# Mutating a minibinder against bacteriohemerythrin

The target is bacteriohemerythrin from Chloroflexota.

Target sequence: MYKLEWKEEYSVGVKLFDDQHKNLLSNLNKIIGIFNDSGSKEEVEKLLEDLEQYALIHFKSEEEIFTKFKYYGSEIHNQEHRLYEKKINDFRTKFHASDEKVNTEVLEFLADWLMGHIQGTDKEYKRFLNNNGVF

Starting minibinder: QSRAEMEQLVREYAAELDELQREYERIRDRVSPRDQRRMERLIRQVSKALSDPDADAADIRVDMRAASWFLSRLRELVAAQ

Backbone model:
């Protein structure tokens, strides 16, 4: 499974959120690295917990800014955050209960959903937030 | 939020999925078998969400976003070959 490198085209036009997105990619890459090196179940579980915690912090940061400036897209955007949180938790729960090693398909879904959110839905707020002085 | 708005949204996403599938088919033979399975799984998830009476707009949008992103990545990889 290939690691995800940050590209400038991934920017959402807000430095705080770009930095947080870079950290999310870094967490995903740590899981990919451990998985490729046949790391222990416990190592993967800890990295999945770290990813979940970081996603929660990041989503809260975005939602607080959406509330502050009354972003018109906030309701739909926040619904996606709740769905991503559920997906991460469901993967962690299934992995914890399983005797199997981590399934690459699960990690691929998690990465694809997160990147789809960053590259699609997060880019929708750029113009609005920049117009409100958030860079 | 209304039934009519949801039905329109489903039609728009179904058209988007059809276009995505056509774009994927243009490059499929240059995509590795592993990446073919990954892309086709994402397509099936969108199709399943579109057919699920319990799915809401967020379910469909999330699945569509993931599929769109991975196709964009595949097109970059194929172009770099």
């Amino acid at each position: 499974m290939y690691k995800l490198e940050w590209k400038e085209e991934y920017s959402v036009g807000v430095k705080l959120f770009d930095d947080q997105h870079k950290n999310l990619l870094s967490n995903l890459n740590k899981i990919i690295g451990i998985f490729n090196d046949s790391g222990s179940k416990e190592e993967v579980e800890k990295l999945l917990e770290d990813l979940e915690q970081y996603a929660l912090i990041h989503f809260k940061s975005e939602e607080e800014i959406f509330t502050k400036f009354k972003y018109y897209g906030s309701e739909i955007h926040n619904q996606e955050h709740r769905l991503y949180e559920k997906k991460i938790n469901d993967f962690r729960t299934k992995f914890h209960a399983s005797d199997e090693k981590v399934n690459t398909e699960v990690l691929e879904f998690l990465a694809d959903w997160l990147m789809g959110h960053i590259q699609g839905t997060d880019k929708e707020y750029k113009r609005f937030l920049n117009n409100n002085g958030v860079f | 939020q209304s039934r009519a708005e949801m039905e329109q949204l489903v039609r728009e996403y179904a058209a988007e999925l059809d276009e995505l599938q056509r774009e994927y088919e243009r490059i499929r033979d240059r995509v590795s078998p592993r990446d073919q399975r990954r892309m086709e799984r994402l397509i099936r998830q969108v199709s399943k969400a579109l057919s699920d009476p319990d799915a809401d707009a967020a379910d469909i949008r999330v699945d569509m976003r993931a599929a769109s992103w991975f196709l964009s990545r595949l097109r970059e990889l194929v172009a770099a070959q």

All structures here are computer models, and every effect on binding is predicted from them rather than measured.

## Variant 1: R34Q, L42V, V62I, F70D

With R34Q, L42V, V62I and F70D, the binder is far less likely to bind, by the model, than the starting design, which is the first baseline. No reliable complex emerges. In the baseline, binder Arg34 forms a salt bridge with target Glu108, Leu42 and Phe70 rest against target Asp112, and Val62 sits among target Glu80, Leu83, Tyr84 and Trp113. An aspartate at 70 could repel Asp112, but no mutation is isolated.

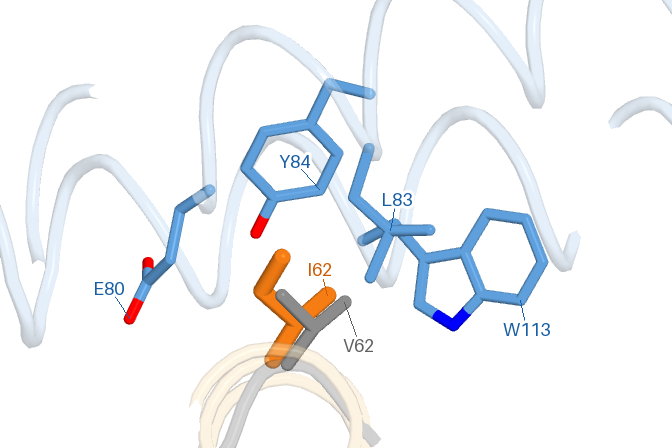
V62I, laid onto the baseline pose, near target Glu80, Leu83, Tyr84 and Trp113, with the old side chain gray, the new one orange and target residues blue. The close-ups each come from a single predicted structure, whose polar contacts are dashed; the text goes by what most predictions agree on, which may be fewer bonds.

## Variant 2: D59E

D59E leaves the predicted likelihood of binding about the same. On the binder's third helix, Asp59 only grazes target Leu83, while the longer glutamate packs against it. The added contact brings no evident benefit, and the baseline stands.

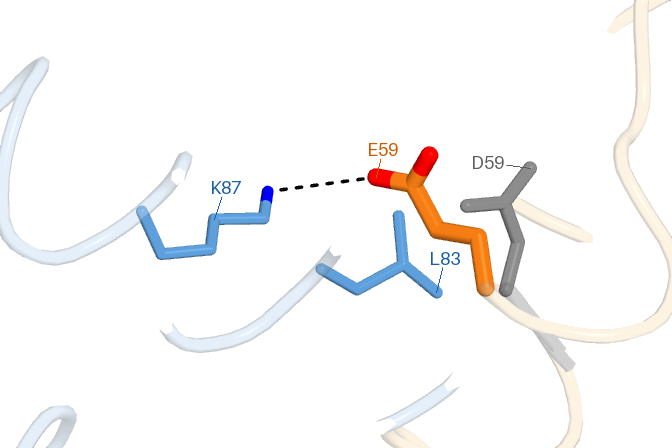
D59E with target Leu83 and Lys87.

## Variant 3: R34I, L42A, D59S, R65Y

The model finds this combination of R34I, L42A, D59S and R65Y less likely to bind. Binder Tyr65 still lies over target Gly116 and Gly120, but a hydrogen bond replaces the arginine's salt bridge to target Glu124. On the second helix, Ala42 loses the leucine's packing, and salt bridges to the target disappear at positions 34, 38 (to Glu108) and 41 (to Glu105). These losses may add up.

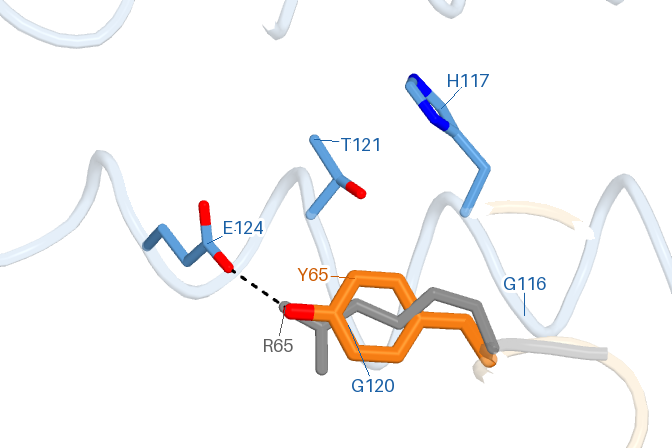
R65Y with target Gly116, Gly120, Thr121 and Glu124.

## Variant 4: V62W

V62W alone makes predicted binding much less likely. The binder's tryptophan keeps the valine's target neighbors, Glu80, Leu83, Tyr84 and Trp113, and also reaches Lys87. More contact is not necessarily a better fit: the large ring system probably crowds this site.

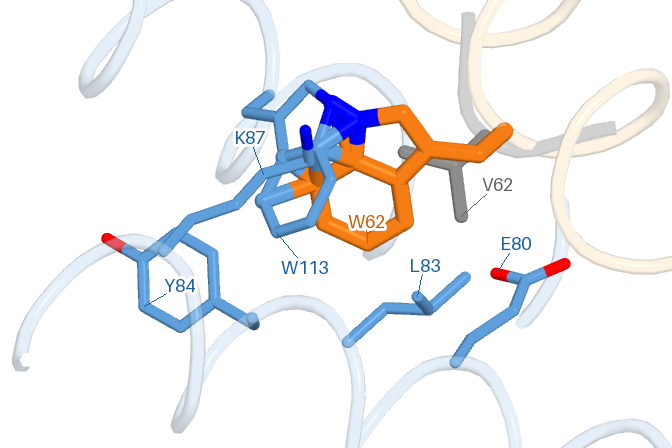
V62W with target Glu80, Leu83, Tyr84, Lys87 and Trp113.

## Variant 5: R38E, R61E, F70H, R73L

Together, R38E, R61E, F70H and R73L are modelled as far less likely to bind, and the binder finds no dependable position. In the baseline, its Arg38 pairs with target Glu108 and Asp112, and its Arg61 with target Glu80 and Glu124. Reversing both charges would set acids against acids, a plausible cause, though the other mutations may contribute.

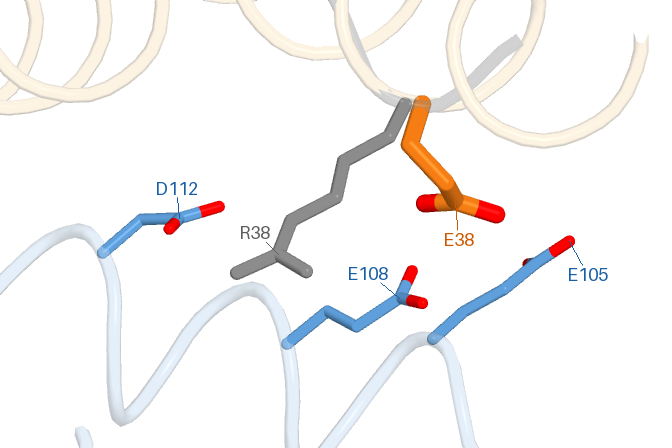
R38E, laid onto the baseline pose, with target Glu105, Glu108 and Asp112.

## Variant 6: R38L

By the model, R38L is much less likely to bind, with no trustworthy complex. Leucine offers a hydrophobic surface but cannot replace the salt bridges from binder Arg38 to target Glu108 and Asp112. This single mutation suggests that the positive charge helps anchor the second helix.

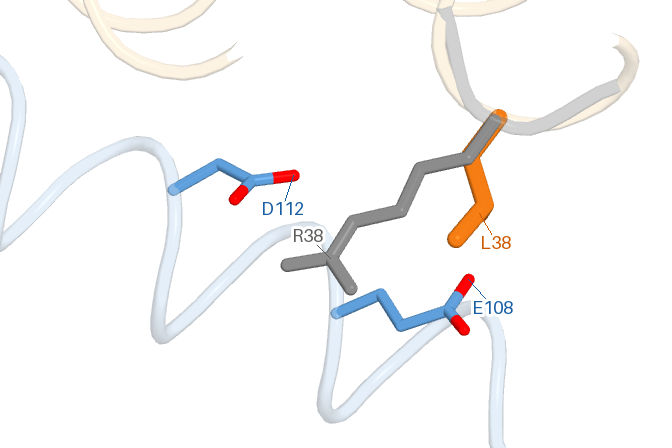
R38L, laid onto the baseline pose, with target Glu108 and Asp112.

## Variant 7: V62Y

V62Y lowers the computed likelihood of binding. Like tryptophan, the binder's tyrosine keeps the valine's contacts and extends to target Lys87. Nearby, binder Ala58 gains packing on target Gln79, while Arg61 stops packing on target Glu80. Both aromatic replacements fare worse than valine, which points to limited room.

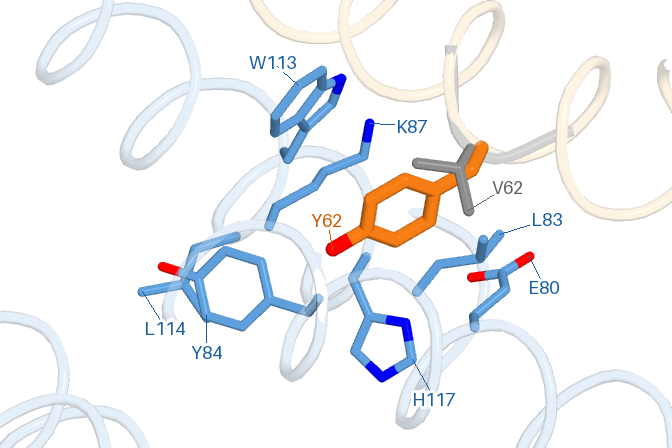
V62Y with target Glu80, Leu83, Tyr84, Lys87 and Trp113.

## Variant 8: L77M

The model sees essentially no difference with L77M. Neither leucine nor methionine at this third-helix position keeps steady contact with the target, so a similar result is unsurprising.

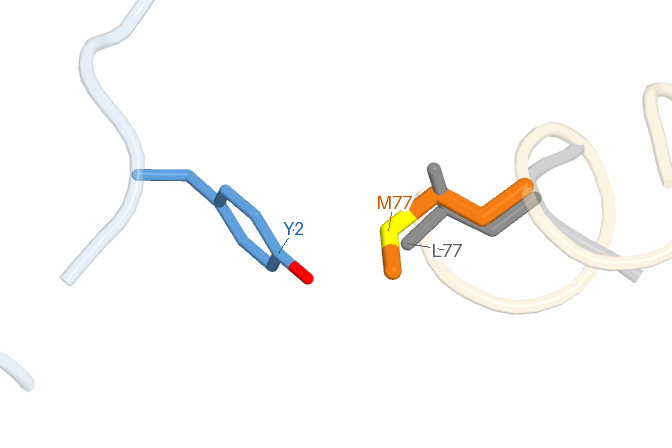
L77M with target Tyr2.

## Variant 9: Y24F, I43V, D59E, L77M

A binder carrying Y24F, I43V, D59E and L77M is about as likely to bind as the baseline, by the model. Its positions 24, 43 and 77 have no lasting target contact before or after, and Glu59 again packs on target Leu83. These conservative mutations seem tolerated, but none is kept.

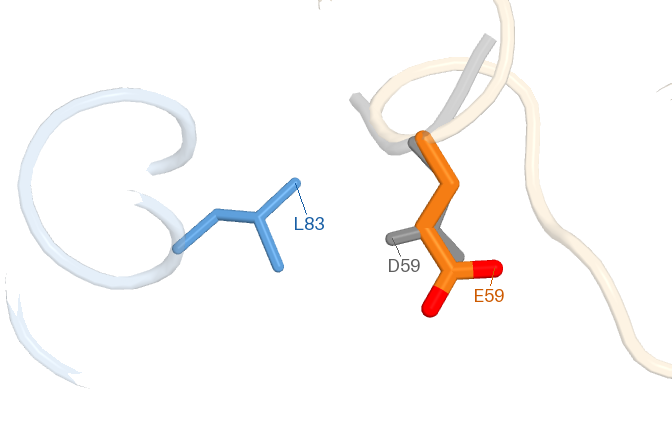
D59E with target Leu83.

## Variant 10: R34L, Q45Y, R73Y, E76R

Binding becomes far less likely in the model with R34L, Q45Y, R73Y and E76R. Binder Glu76 pairs with target Lys7 but lies near the like-charged Glu9; arginine pairs with Glu9 instead, giving up Lys7. Binder Leu34 loses the bridge to target Glu108, Tyr73 makes no steady contact, and Tyr45 packs on target Phe109 as glutamine does. Relieving one repulsion does not rescue this set, and the source of the loss is uncertain.

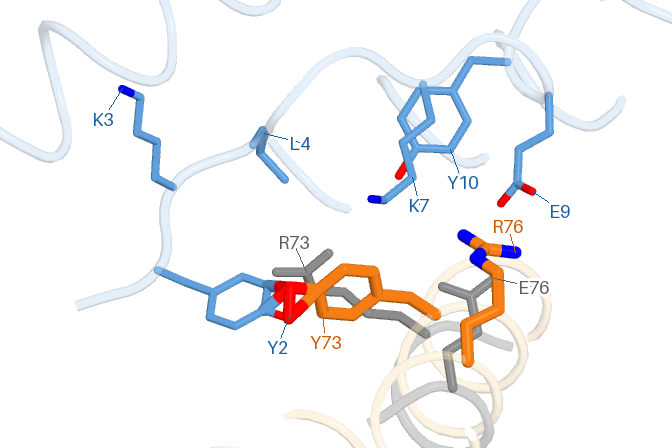
E76R and R73Y with target Tyr2, Lys3, Leu4, Lys7, Glu9 and Tyr10.

## Variant 11: R41Y, Q45Y, D59L, R61E

R41Y, Q45Y, D59L and R61E yield a design predicted to be much less likely to bind. The model cannot place it with confidence. Tyrosine cannot reproduce binder Arg41's salt bridges to target Glu105 and Glu108, and Glu61 would face target Glu80 and Glu124. Both helices lose complementary charge, which may explain the result.

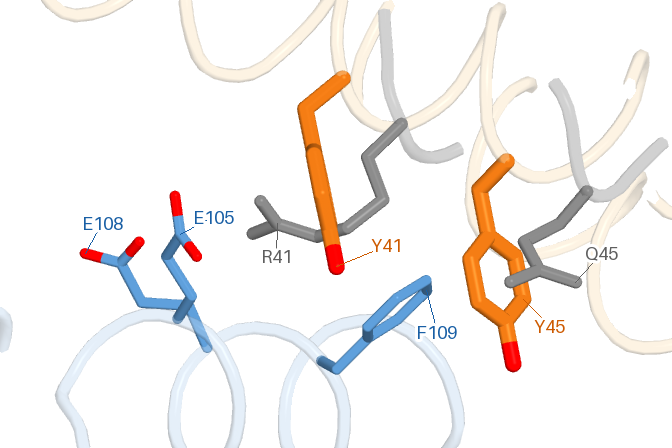
R41Y and Q45Y with target Glu105, Glu108 and Phe109.

## Variant 12: D63A

D63A has no clear effect on the modelled chance of binding. Binder Asp63 only brushes target Trp113, and alanine loses that touch. Binder Arg61 also stops packing on target Glu80, so neither contact appears essential. The starting design remains the baseline.

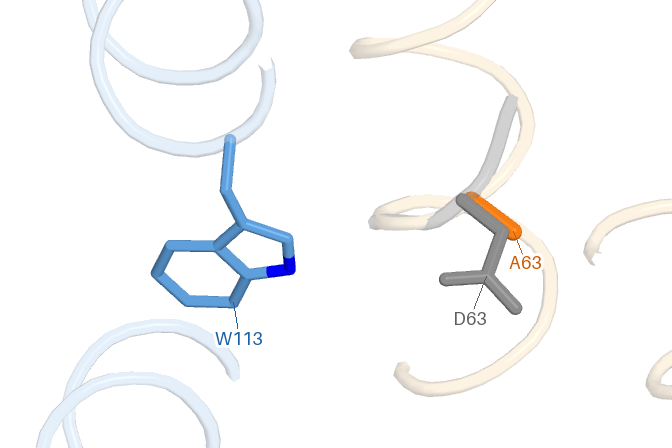
D63A with target Trp113.

## Variant 13: D59E, V62S, R65N, A66S

With D59E, V62S, R65N and A66S, the binder is more likely to bind, by the model, and becomes the new baseline. Its Ser62 only lightly touches the site that valine fills. Asn65 gives up the salt bridge to target Glu124 but still packs on Gly116 and hydrogen-bonds to Thr121. Ser66 adds hydrogen bonding to the target backbone at Asp112 and Trp113, which alanine's side chain cannot offer.

Elsewhere, binder Ala58 meets target Gln79 and Arg61 gains a hydrogen bond to Thr121, while Arg38 loses its bridge to Glu108 and Phe70 its packing on Asp112. Smaller side chains at 62 and 65 may let the third helix settle better. D59E is neutral alone, which hints at the other three mutations, but their effects cannot be separated.

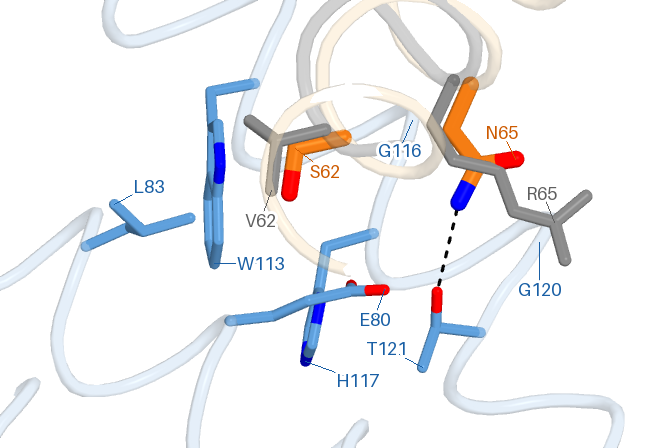
R65N and V62S with target Glu80, Leu83, Trp113, Gly116 and Thr121.

## Variant 14: R34M, R41D, D56F, R61E

Adding R34M, R41D, D56F and R61E to this baseline makes binding far less likely in the model, and no convincing complex forms. Binder Asp41 would face target Glu105 and Glu108, and Glu61 would face target Glu80 and Glu124. Repulsion is a reasonable explanation, though Met34 also removes a salt bridge and the effect of Phe56, in a binder loop, is unknown.

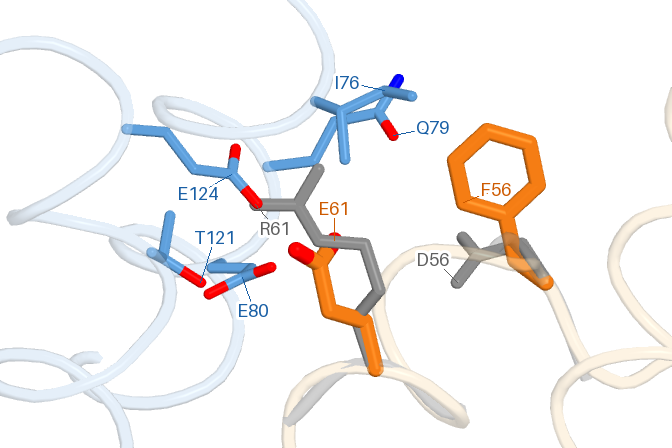
R61E and D56F, laid onto the baseline pose, with target Ile76, Gln79, Glu80, Thr121 and Glu124.

## Variant 15: A57M

A57M raises the predicted likelihood of binding and is carried into the baseline. Binder Ala57, near the start of the third helix, has no steady target contact, whereas methionine just reaches target Ile76. That hydrophobic touch may help, but it is too light to explain the gain fully.

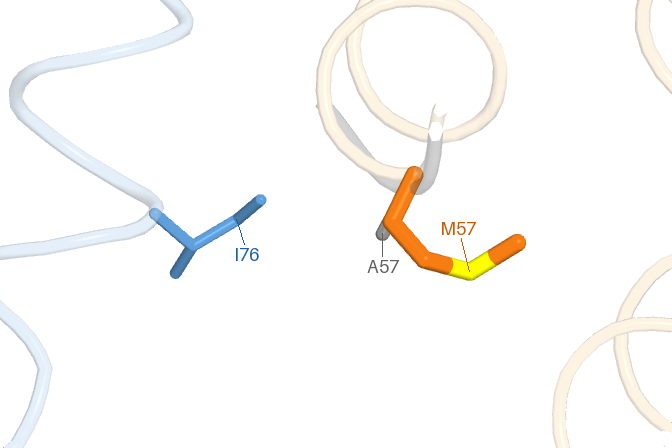
A57M with target Ile76.

## Variant 16: S62V, N65R, S66A, E76D

The variant with S62V, N65R, S66A and E76D is computed to be much less likely to bind. Three of these restore starting residues. Binder Val62 packs more fully and Arg65 regains target Glu124, but the hydrogen bonds from Ser66 to the target backbone and from Arg61 to target Thr121 disappear. The shorter Asp76 loses target Lys7 while staying near Glu9. The result supports the compact polar trio, although E76D could account for some or all of the drop.

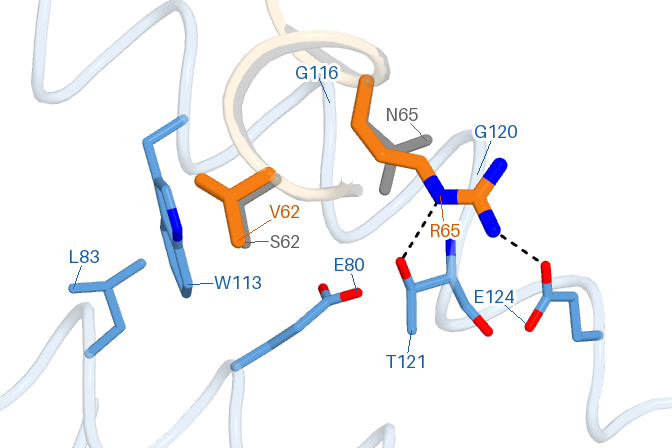
N65R and S62V with target Glu80, Leu83, Trp113, Gly116, Thr121 and Glu124.

## Variant 17: R34E, S62Q, S66G, R73P

R34E, S62Q, S66G and R73P leave the binder far less likely to bind, the model predicts. Binder Arg34 has no steady contact in the current baseline, but glutamate there brings negative charge close to target Glu108. Gln62 adds bulk against target Glu80 and Trp113, and Gly66 loses the hydrogen bond to the backbone of target Asp112. Glycine and proline also tend to destabilize helices, so several causes are plausible.

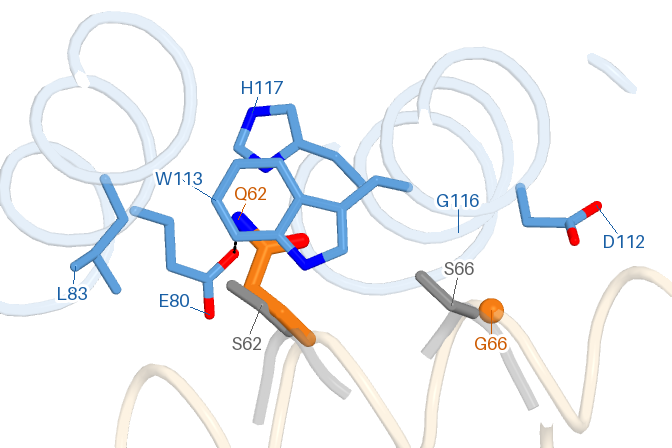
S62Q and S66G with target Glu80, Leu83, Asp112, Trp113 and Gly116.

## Variant 18: R41N

On its own, R41N is less likely to bind in the model. Binder Arg41 forms salt bridges with target Glu105 and Glu108, while the short, neutral asparagine holds no steady contact. This site apparently rewards reach and positive charge.

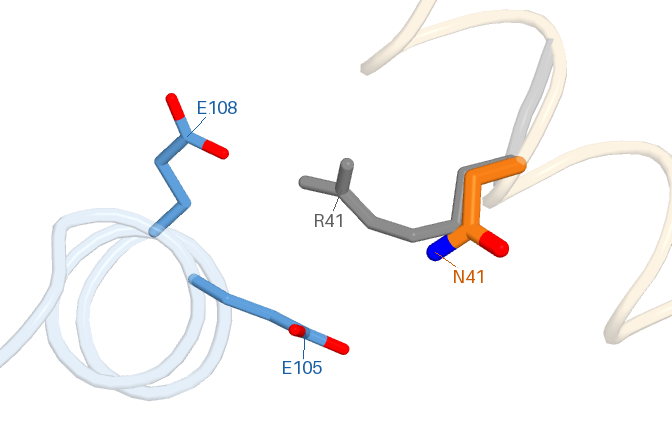
R41N with target Glu105 and Glu108.

## Variant 19: R34M, S62K, F70S, E76K

The predicted chance of binding falls sharply with R34M, S62K, F70S and E76K, and the binder's placement becomes unreliable. Its Lys62 would put a long side chain into an apparently tight site, and Lys76 would turn the attraction to target Lys7 into repulsion. Binder Arg34 and Phe70 make little contact in this baseline, but their mutations cannot be ruled out as causes.

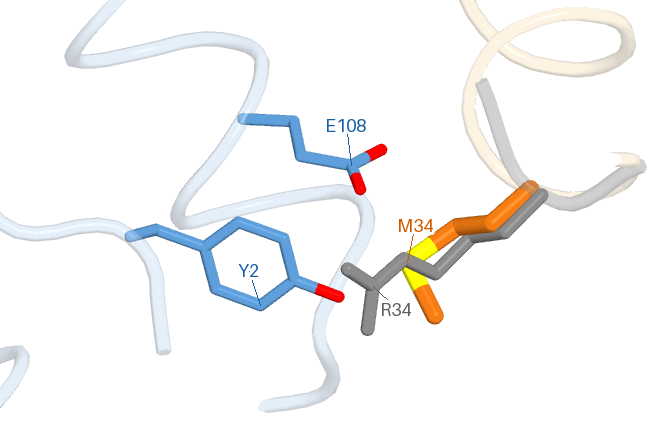
R34M, laid onto the baseline pose, with target Tyr2 and Glu108.

## The final design

The best design is variant 15, which carries A57M, D59E, V62S, R65N and A66S. By the model, it is far more likely to bind than the starting design, and its interface is predicted with confidence.

Final sequence: QSRAEMEQLVREYAAELDELQREYERIRDRVSPRDQRRMERLIRQVSKALSDPDADMAEIRSDMNSASWFLSRLRELVAAQ

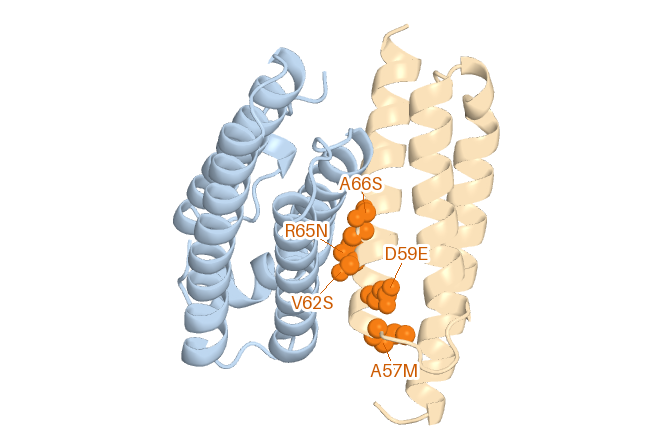
The final complex, with the target pale blue, the binder pale orange and side chains that differ from the start as orange spheres.

## What this target wants from a binder

The predictions favor long, positive side chains facing the target's acidic surface. Binder Arg38 pairs with target Asp112, and Arg41 with Glu105 and Glu108; single mutations support both. Binder Arg61 pairs with target Glu80 and Glu124, though it is only mutated in combination.

Along the third helix, the predictions favor compact polar residues, taken as a group: Ser62 beside target Leu83 and Trp113, Asn65 bonded to Thr121, and Ser66 bonded to the Asp112 backbone. Methionine is preferred to alanine at binder position 57, near target Ile76.

The binder's Leu42 packs on target Asp112, Ala58 on Gln79 and Glu80, and Trp69 on Leu4, Asp112, Met115 and Gly116, while its Glu76 pairs with target Lys7. None of these four is tested alone.

The predictions argue against aromatic bulk at binder position 62, removing the positive charge at 38 or 41, and placing acids opposite the target's acids.